Q: How does an antibody grip a surface where acidic side chains lie among aromatic and aliphatic ones? That is the problem posed by this site on a DUF1987 domain-containing protein from Bacteroidota.

The target sequence is: MERMHLTATAKTPEVIFDAEKGMISLKGRSIPEHTVEFYRPLHEWISEYGQNPQTFTTIEIFVEYYNTSSSKSILDLFKRIEGIHKLGHDMVVQWYYEEDDEALLESGEEYQSMVDIPFELISVPVDDDDDDDDDDE

The starting antibody Fv is: VH: QVQLVQSGAEVKKPGASVKVSCKASGYPFNSFRRNWMRQAPGQGLEWMGWIIHSYGTAKYADKFQGRVTFTLDTSISTAYMELSRLRSDDTAVYYCAREDITKNEFEYWGQGTLVTVSS VL: DVVMTQSPLSLPVTLGQPASISCRSSQSLKRSSLNTYFHWYLQKPGQSPQLLIYKVSNRASGVPDRFSGSGSGTDFTLKISRVEAEDVGVYYCMQDRIDLYTFGQGTKLEIK

In silico complex, binder last:
């Protein structure tokens, strides 16, 4: 099964889906112009992966910002993963959030309550290094 | 079978540093947090922090912030805890542990490493 | 930081009698509508700590049904309906509500 790697944009997360490693990863922001079109190939990839998954699958989600339509597409992603888990394949969801982002933590807890998958909420320390904003002084 | 095997006991002088290793086997090393606790003689358990592979993420209890550093060597499935500027009240058994994700708490513990700090 | 306060710190019990341990948190440990991030551990003499009760009231694998946990928000109780010799050790409550973990001081249970 072919590895999927989509580079992050200002509006779409980086996607790393690797069947050989049992890795499903989203990182960045999810405010795509056409949410269903962005997520459809991701959902299809996961459904195909579920026909011959690894013995252990890791799902890493670090989506710092997302709109309401992305929220539904992420739930649909988790529901497909839940279907694989129910067939007896071990896995973990890792929901990352910046430690001062209460809203993202609460979103992760909501997803955790909606799915029967081992589901961790993992805080990331806030980085005060502001390299992207330097030198305006 | 999940196993966490720690390095052997150490004796240190005040002001020194100690580095304890925790070698893991029987599970996907990068997919789980490694927690560190300690227990001084006759005292209770004290959480020191955790580390996970992804995004270089580590979290430290306030009491240890600035004195403790966690690292991972994924090539040998080993976690490290280094505690600097040791004091006599740092004498303790140091434990690494892994969470059982289904239960969201520590199910697998290393055997412990006694660190003795004396002049 | 969340402070966890156990009582009693020392608990001598007659074999076959009930025992009860209280733990109080400085903040509510309920984060979602269904989850309370509160757990009990037992450290038997000479052993590493082991999980006893998770998320307030769920017994870990292999834990006898004479152990039960209850509580809500900030106040939690562990009960042992009939203490047996193998129950000797130190009982710790622990919270992990926001990924920063805190243990209680421990309650040493002994057979008198």
């Amino acid at each position: 099964m072919e590895r999927m790697h989509l580079t992050a944009t200002a509006k779409t997360p980086e996607v790393i889906f690797d069947a050989e490693k049992g890795m499903i990863s989203l990182k960045g922001r999810s405010i795509p112009e056409h949410t269903v079109e962005f997520y459809r190939p991701l959902h299809e990839w996961i459904s195909e992966y579920g026909q011959n998954p690894q013995t252990f699958t890791t799902i890493e989600i670090f989506v710092e910002y997302y709109n309401t339509s992305s929220s539904k597409s992420i739930l649909d992603l988790f529901k497909r993963i839940e279907g694989i888990h129910k067939l007896g394949h071990d896995m973990v969801v890792q929901w990352y959030y910046e430690e001062d982002d209460e809203a993202l933590l609460e979103s992760g807890e909501e997803y955790q309550s909606m799915v029967d998958i081992p589901f961790e909420l993992i805080s990331v320390p806030v980085d005060d290094d502001d390299d992207d904003d330097d030198d305006d002084e | 079978q999940v196993q966490l095997v720690q390095s052997g006991a150490e004796v240190k002088k005040p002001g020194a540093s100690v580095k304890v290793s925790c070698k893991a086997s029987g599970y996907p090393f990068n997919s789980f947090r490694r927690n560190w606790m300690r227990q001084a003689p006759g005292q209770g358990l004290e959480w020191m922090g955790w580390i996970i592979h992804s995004y270089g993420t580590a979290k430290y209890a306030d009491k240890f912030q600035g004195r403790v550093t966690f690292t991972l060597d994924t090539s040998i499935s080993t976690a490290y805890m280094e505690l600097s500027r040791l004091r006599s009240d740092d004498t303790a058994v140091y434990y690494c542990a892994r969470e059982d994700i289904t239960k969201n708490e520590f199910e697998y513990w290393g055997q412990g490493t006694l660190v003795t700090v004396s002049s | 930081d969340v402070v966890m306060t156990q009582s009693p710190l020392s608990l001598p019990v007659t074999l076959g009698q009930p025992a009860s341990i209280s733990c109080r948190s400085s903040q509510s440990l309920k984060r979602s509508s269904l989850n309370t991030y509160f757990h009990w551990y037992l450290q038997k003499p000479g052993q590493s700590p082991q999980l006893l009760i998770y998320k307030v009231s769920n017994r870990a694998s292999g834990v006898p049904d004479r152990f039960s946990g209850s509580g809500s928000g900030t106040d939690f109780t562990l009960k042992i309906s009939r203490v047996e010799a193998e129950d000797v050790g130190v009982y710790y409550c622990m919270q992990d509500r926001i990924d920063l973990y805190t243990f209680g001081q421990g309650t040493k249970l002994e057979i008198k």

A: It has to cover nonpolar surface while compensating polar groups for the water they lose. All structures and binding effects here are computed, and none has been tested by experiment. Binder residues carry HC or LC, for heavy or light chain, and the rest are the target's. Numbering runs sequentially along each chain.

Q: The starting Fv is the first working design. HC Y55K/N104Y with LC S32G: good idea or bad idea for binding?

A: Bad idea; predicted binding drops sharply. HC Tyr55 rests against Lys27, Phe62 and Tyr96, whereas HC Asn104 has no steady contact and LC Ser32 only grazes Glu109. The mutant cannot be placed reliably. Trading a ring for a positive charge beside Lys27 is a plausible cause, but that edit is not isolated.

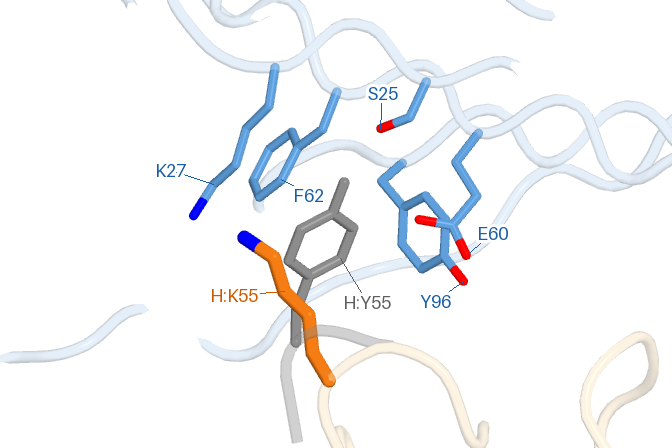
HC Y55K is overlaid on the earlier pose near Lys27, Phe62 and Tyr96, with the old side chain gray, the new one orange and target residues blue. In every panel, a dashed line is a polar contact in that particular model; the discussion ignores those that don't recur across predictions.

Q: How does LC R31H fare against the working design?

A: It is predicted to fare far worse. LC Arg31, in CDR-L1, forms salt bridges with Glu102 and Glu109 and lies against Leu105. No dependable pose emerges with histidine. Being shorter and mostly neutral, it probably cannot serve this acidic helix as arginine does.

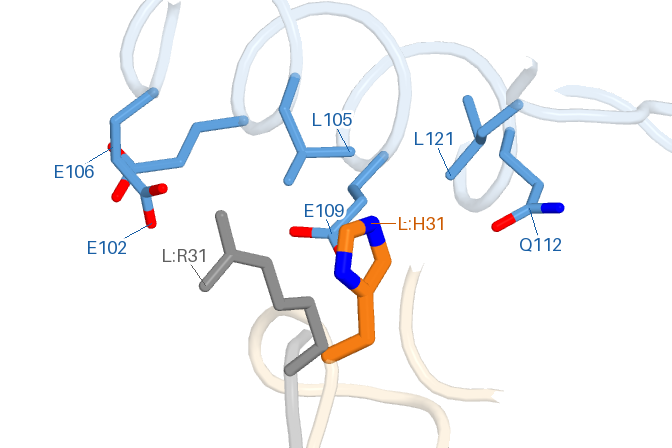
LC R31H is overlaid on the earlier pose beside Glu102, Leu105 and Glu109.

Q: Does HC Y55D/E99W/I101F improve binding, or is it a liability?

A: It is a serious predicted liability. It removes the HC Tyr55 ring and enlarges HC Ile101, which fits against Val92, Pro118 and Glu120. It also removes the charge of HC Glu99 near Glu120, but any relief is evidently outweighed. Without a trustworthy pose, the blame cannot be divided.

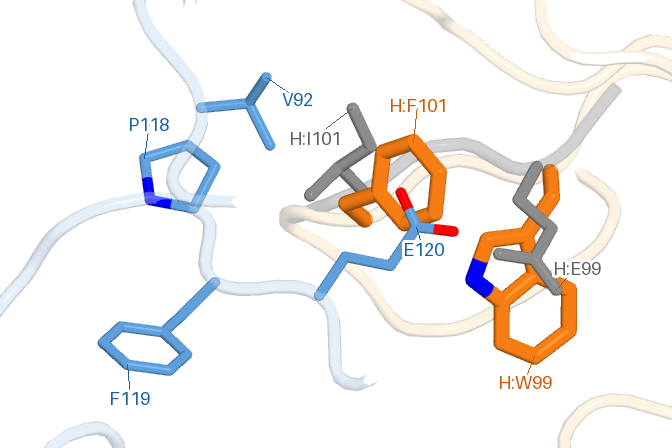
HC E99W/I101F is shown with Val92, Pro118, Phe119 and Glu120.

Q: HC I52W: good idea or bad?

A: Bad; modelled binding falls steeply. HC Ile52, in CDR-H2, just brushes Gln94, Tyr96 and Ile122, and the mutant has no clear placement. Light contact need not mean room for a broad, rigid indole, so poor fit is a reasonable guess.

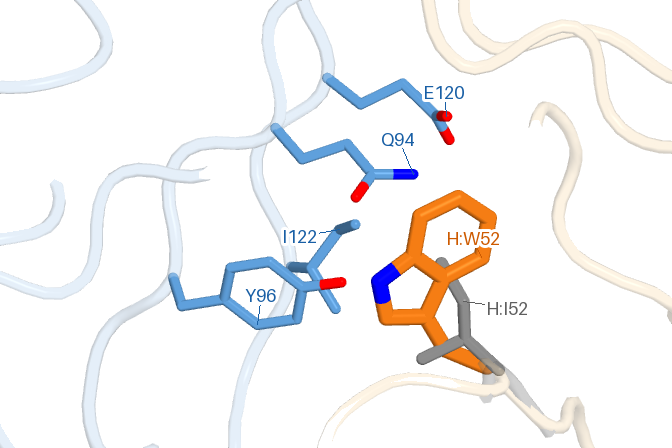
HC I52W is overlaid on the earlier pose among Gln94, Tyr96 and Ile122.

Q: How does the HC S31M mutant compare?

A: Its computed binding is far worse. HC Ser31, in CDR-H1, hydrogen-bonds to Thr58 and, through its backbone, to Gln94. Methionine gives up those bonds and leans on Phe56, Asp90 and Pro118. Contacts shift elsewhere too: HC Phe32 leaves Phe56, while HC Arg33 gains a bond to the Leu121 backbone. A compact hydroxyl side chain seems to hold an arrangement that the new contacts cannot replace.

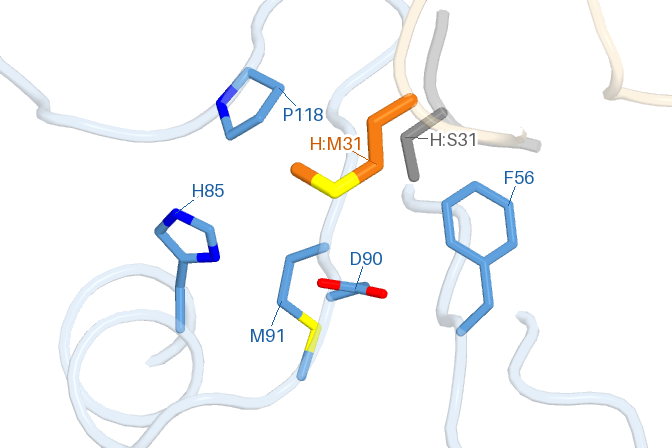
HC S31M is shown near Phe56, Asp90 and Pro118, with the old binder overlaid on the new pose.

Q: Is HC S54K with LC R31Q/Y37R an improvement or a liability?

A: A large liability, by prediction. HC Lys54 turns serine's hydrogen bond with Glu60 into a salt bridge and stays against Tyr96. However, LC Gln31 loses arginine's bridges to Glu102 and Glu109, and LC Arg37 only skims the target, as the tyrosine does. Losing LC Arg31 is the likeliest cause, since replacing it with histidine alone is also costly.

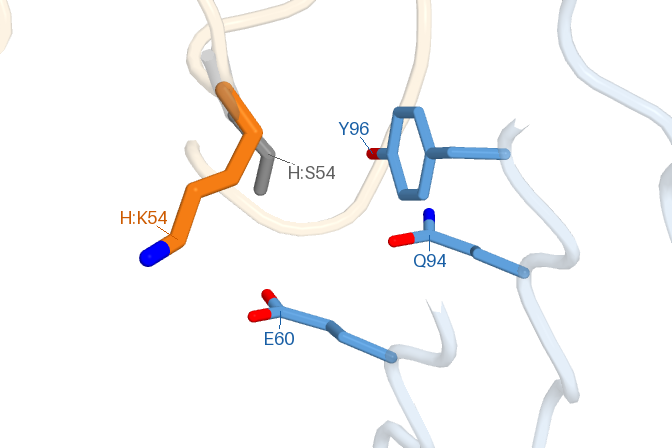
HC S54K is shown with Glu60, Gln94 and Tyr96.

Q: HC S54L/A58W with LC D99H: a good idea for binding?

A: A bad one; expected binding drops greatly. Leucine cannot make the hydrogen bond from HC Ser54 to Glu60, and LC Asp99, which bonds to Ser123 and its backbone, is gone. Tryptophan adds bulk where HC Ala58 scarcely reaches Pro125. The mutant's position is uncertain, and any of these could matter.

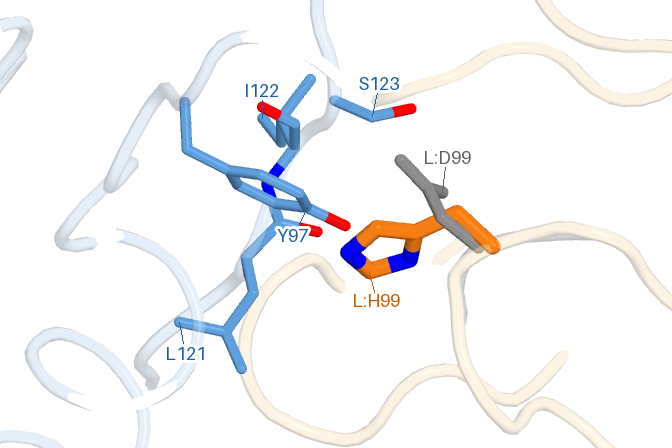
LC D99H is overlaid on the earlier pose near Tyr97, Ile122 and Ser123.

Q: How does HC I52S/K59H with LC I98Y fare?

A: Far worse in the predictions. HC Lys59 makes a salt bridge with the target's Glu99 and a hydrogen bond to Ser123, while HC Ile52 and LC Ile98 make only glancing contact. Losing the lysine is a natural suspect, though there is no reliable mutant pose to confirm it.

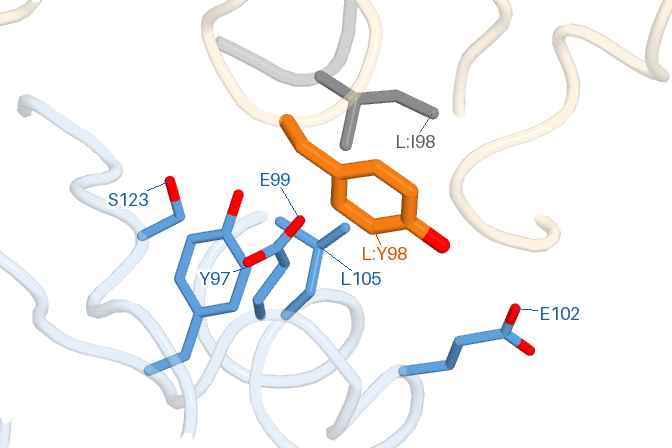
LC I98Y is shown with Tyr97, Glu102 and Leu105.

Q: Does HC Y55F help binding or hinder it?

A: It improves predicted binding and becomes the working design. Phenylalanine keeps the packing against Lys27, Phe62 and Tyr96 and adds Glu60. Farther off, LC Arg31 gains hydrogen bonds to Tyr97 and the backbone of target Glu99, while losing its packing against Glu109. The ring appears to be what this patch needs, with the hydroxyl dispensable, which also fits the mutants carrying lysine or aspartate here.

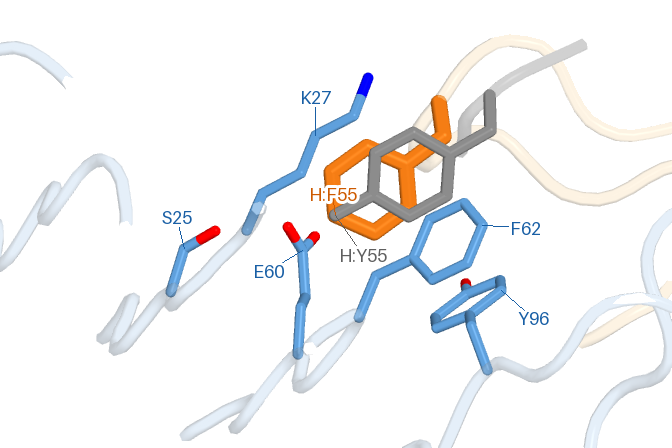
HC Y55F is shown with Lys27, Glu60, Phe62 and Tyr96.

Q: On that background, is HC S54D with LC S32N/N35V/R97E a good idea or a bad one?

A: Bad; computed binding is much weaker. In the working design, HC Ser54 hydrogen-bonds to Glu60, LC Ser32 and LC Asn35 bond to Glu109, and LC Arg97 has no stable contact. The mutant yields no convincing pose. Aspartate may repel Glu60, and the added negative charge probably suits this acidic face poorly.

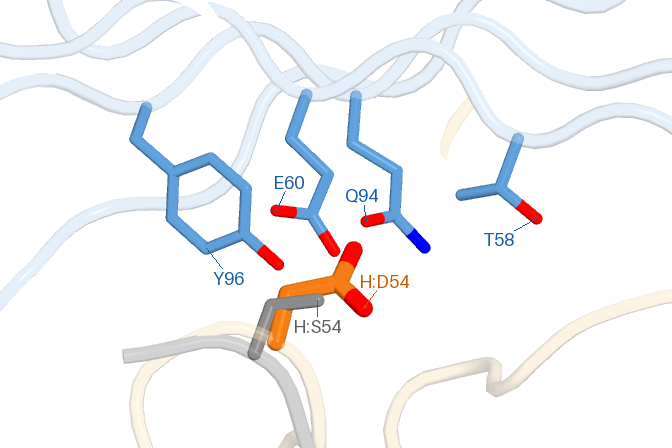
HC S54D is overlaid on the earlier pose beside Thr58, Glu60, Gln94 and Tyr96.

Q: How does HC F32W/A58V with LC N35Y compare with the working design?

A: It is expected to bind far worse. HC Trp32 meets Phe56 as phenylalanine does, and HC Val58 loses alanine's faint touch on Pro125. LC Tyr35 lies against Glu109 instead of hydrogen-bonding to it. Elsewhere, HC Ile101 leaves Val92 and HC Ser54 gains a bond to Gln94. These modest changes do not readily explain so large a loss.

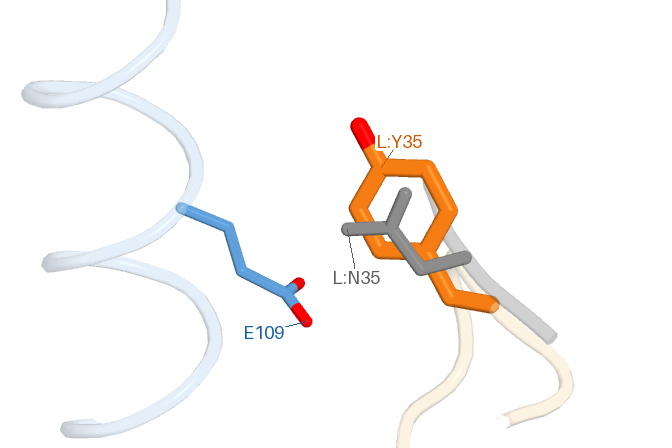
LC N35Y is shown beside Glu109.

Q: Does HC F32M/I52P with LC D99F improve binding, or is it a liability?

A: It is modelled as a severe liability. The edits take the HC Phe32 ring away from Phe56 and remove the LC Asp99 carboxylate that faces Ser123. Proline might also distort CDR-H2. With no settled pose, these remain possibilities.

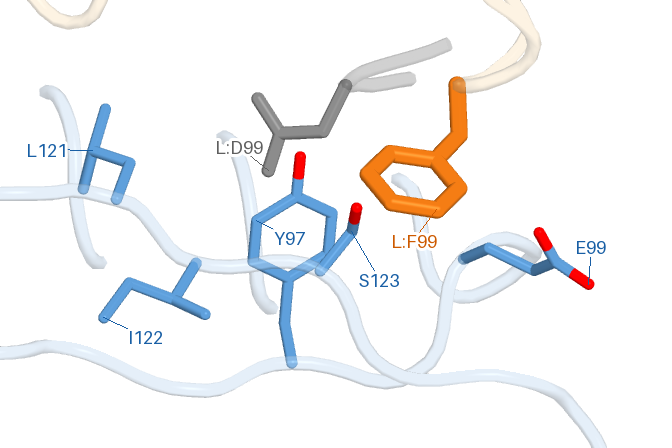
LC D99F is shown with Tyr97, Leu121, Ile122 and Ser123.

Q: HC S31T/E99I/T102Y with LC N35I: good idea or bad idea?

A: Good idea; predicted affinity rises, and all these edits enter the working design. HC Thr31 keeps serine's bonds to Thr58 and Gln94, and its packing moves from Phe56 to Thr58. HC Ile99 rests against Glu120, where glutamate puts like charges together. HC Tyr102 covers Pro118 as threonine does, and HC Asn104 gains a bond to the Phe119 backbone.

There are losses too: LC Ile35 gives up the bond to Glu109, and LC Arg31 leaves Tyr97. Relief of repulsion at Glu120 is an appealing explanation, but no edit can be credited alone.

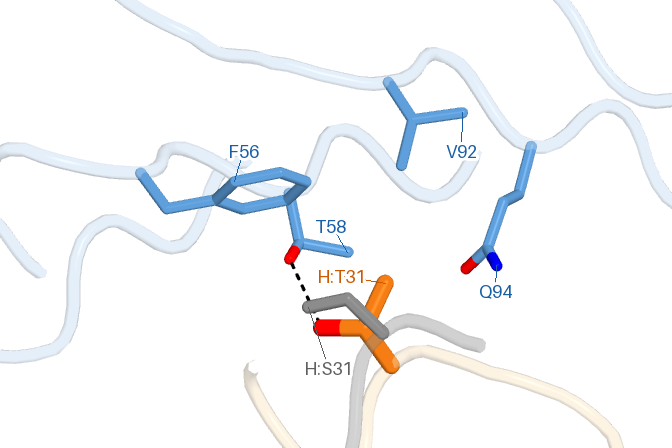
HC S31T is shown with Phe56, Thr58, Val92 and Gln94.

Q: How does HC I52K/T57L with LC D96N fare?

A: It is predicted to fare better, and the edits are kept. Where isoleucine hardly engages, HC Lys52 forms a salt bridge with Glu60, hydrogen-bonds to Gln94 and Tyr96, and lies along Tyr96 and Ile122. A flexible chain with a charged tip plausibly offers what tryptophan, serine and proline cannot. HC Leu57 keeps threonine's contact with Val124 and adds Tyr96, while LC position 96 has no steady contact before or after. The individual contributions are not separated.

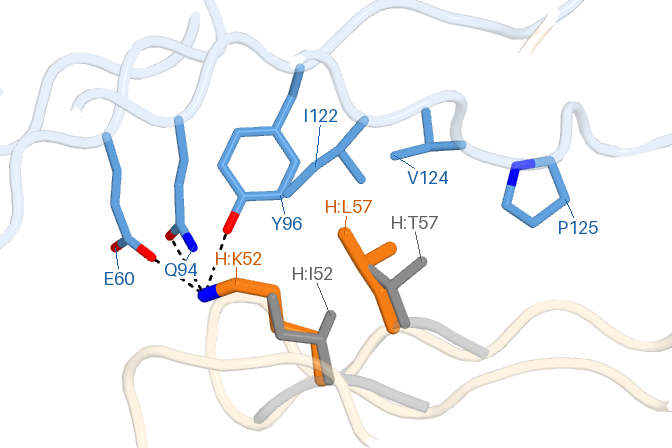
HC I52K/T57L is shown with Glu60, Gln94, Tyr96, Ile122 and Val124.

Q: Which design comes out best overall?

A: The one carrying HC S31T/I52K/Y55F/T57L/E99I/T102Y and LC N35I/D96N. Its predicted binding is far better than the starting Fv's, and its interface is modelled with confidence.

Its sequence is: VH: QVQLVQSGAEVKKPGASVKVSCKASGYPFNTFRRNWMRQAPGQGLEWMGWIKHSFGLAKYADKFQGRVTFTLDTSISTAYMELSRLRSDDTAVYYCARIDIYKNEFEYWGQGTLVTVSS VL: DVVMTQSPLSLPVTLGQPASISCRSSQSLKRSSLITYFHWYLQKPGQSPQLLIYKVSNRASGVPDRFSGSGSGTDFTLKISRVEAEDVGVYYCMQNRIDLYTFGQGTKLEIK

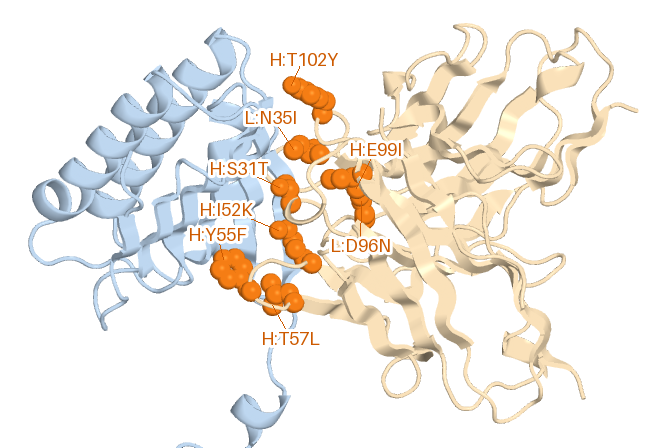
The whole final complex shows the target in pale blue and the binder in pale orange, with side chains that differ from the start as orange spheres.

Q: So what does this target want from a binder?

A: The predictions favor well-placed positive charges facing its glutamates: LC Arg31 at Glu102 and Glu109, HC Lys52 at Glu60, HC Arg33 at Glu120, and HC Lys59 at target Glu99.

Between them they favor nonpolar cover, with HC Phe55 on Phe62 and Tyr96, HC Phe32 on Phe56, HC Trp50 on Ile122, HC Leu57 on Val124, and HC Ile101 on Val92 and Pro118. Small hydroxyl side chains suit HC positions 31 and 54, and LC Asp99 supplies bonding to Ser123.

They disfavor histidine in place of LC Arg31, methionine at HC position 31 and tryptophan at HC position 52. Less certainly, because the evidence comes from combined edits, they argue against acidic side chains beside Glu60 or Glu120, and against giving up the ring at HC position 55.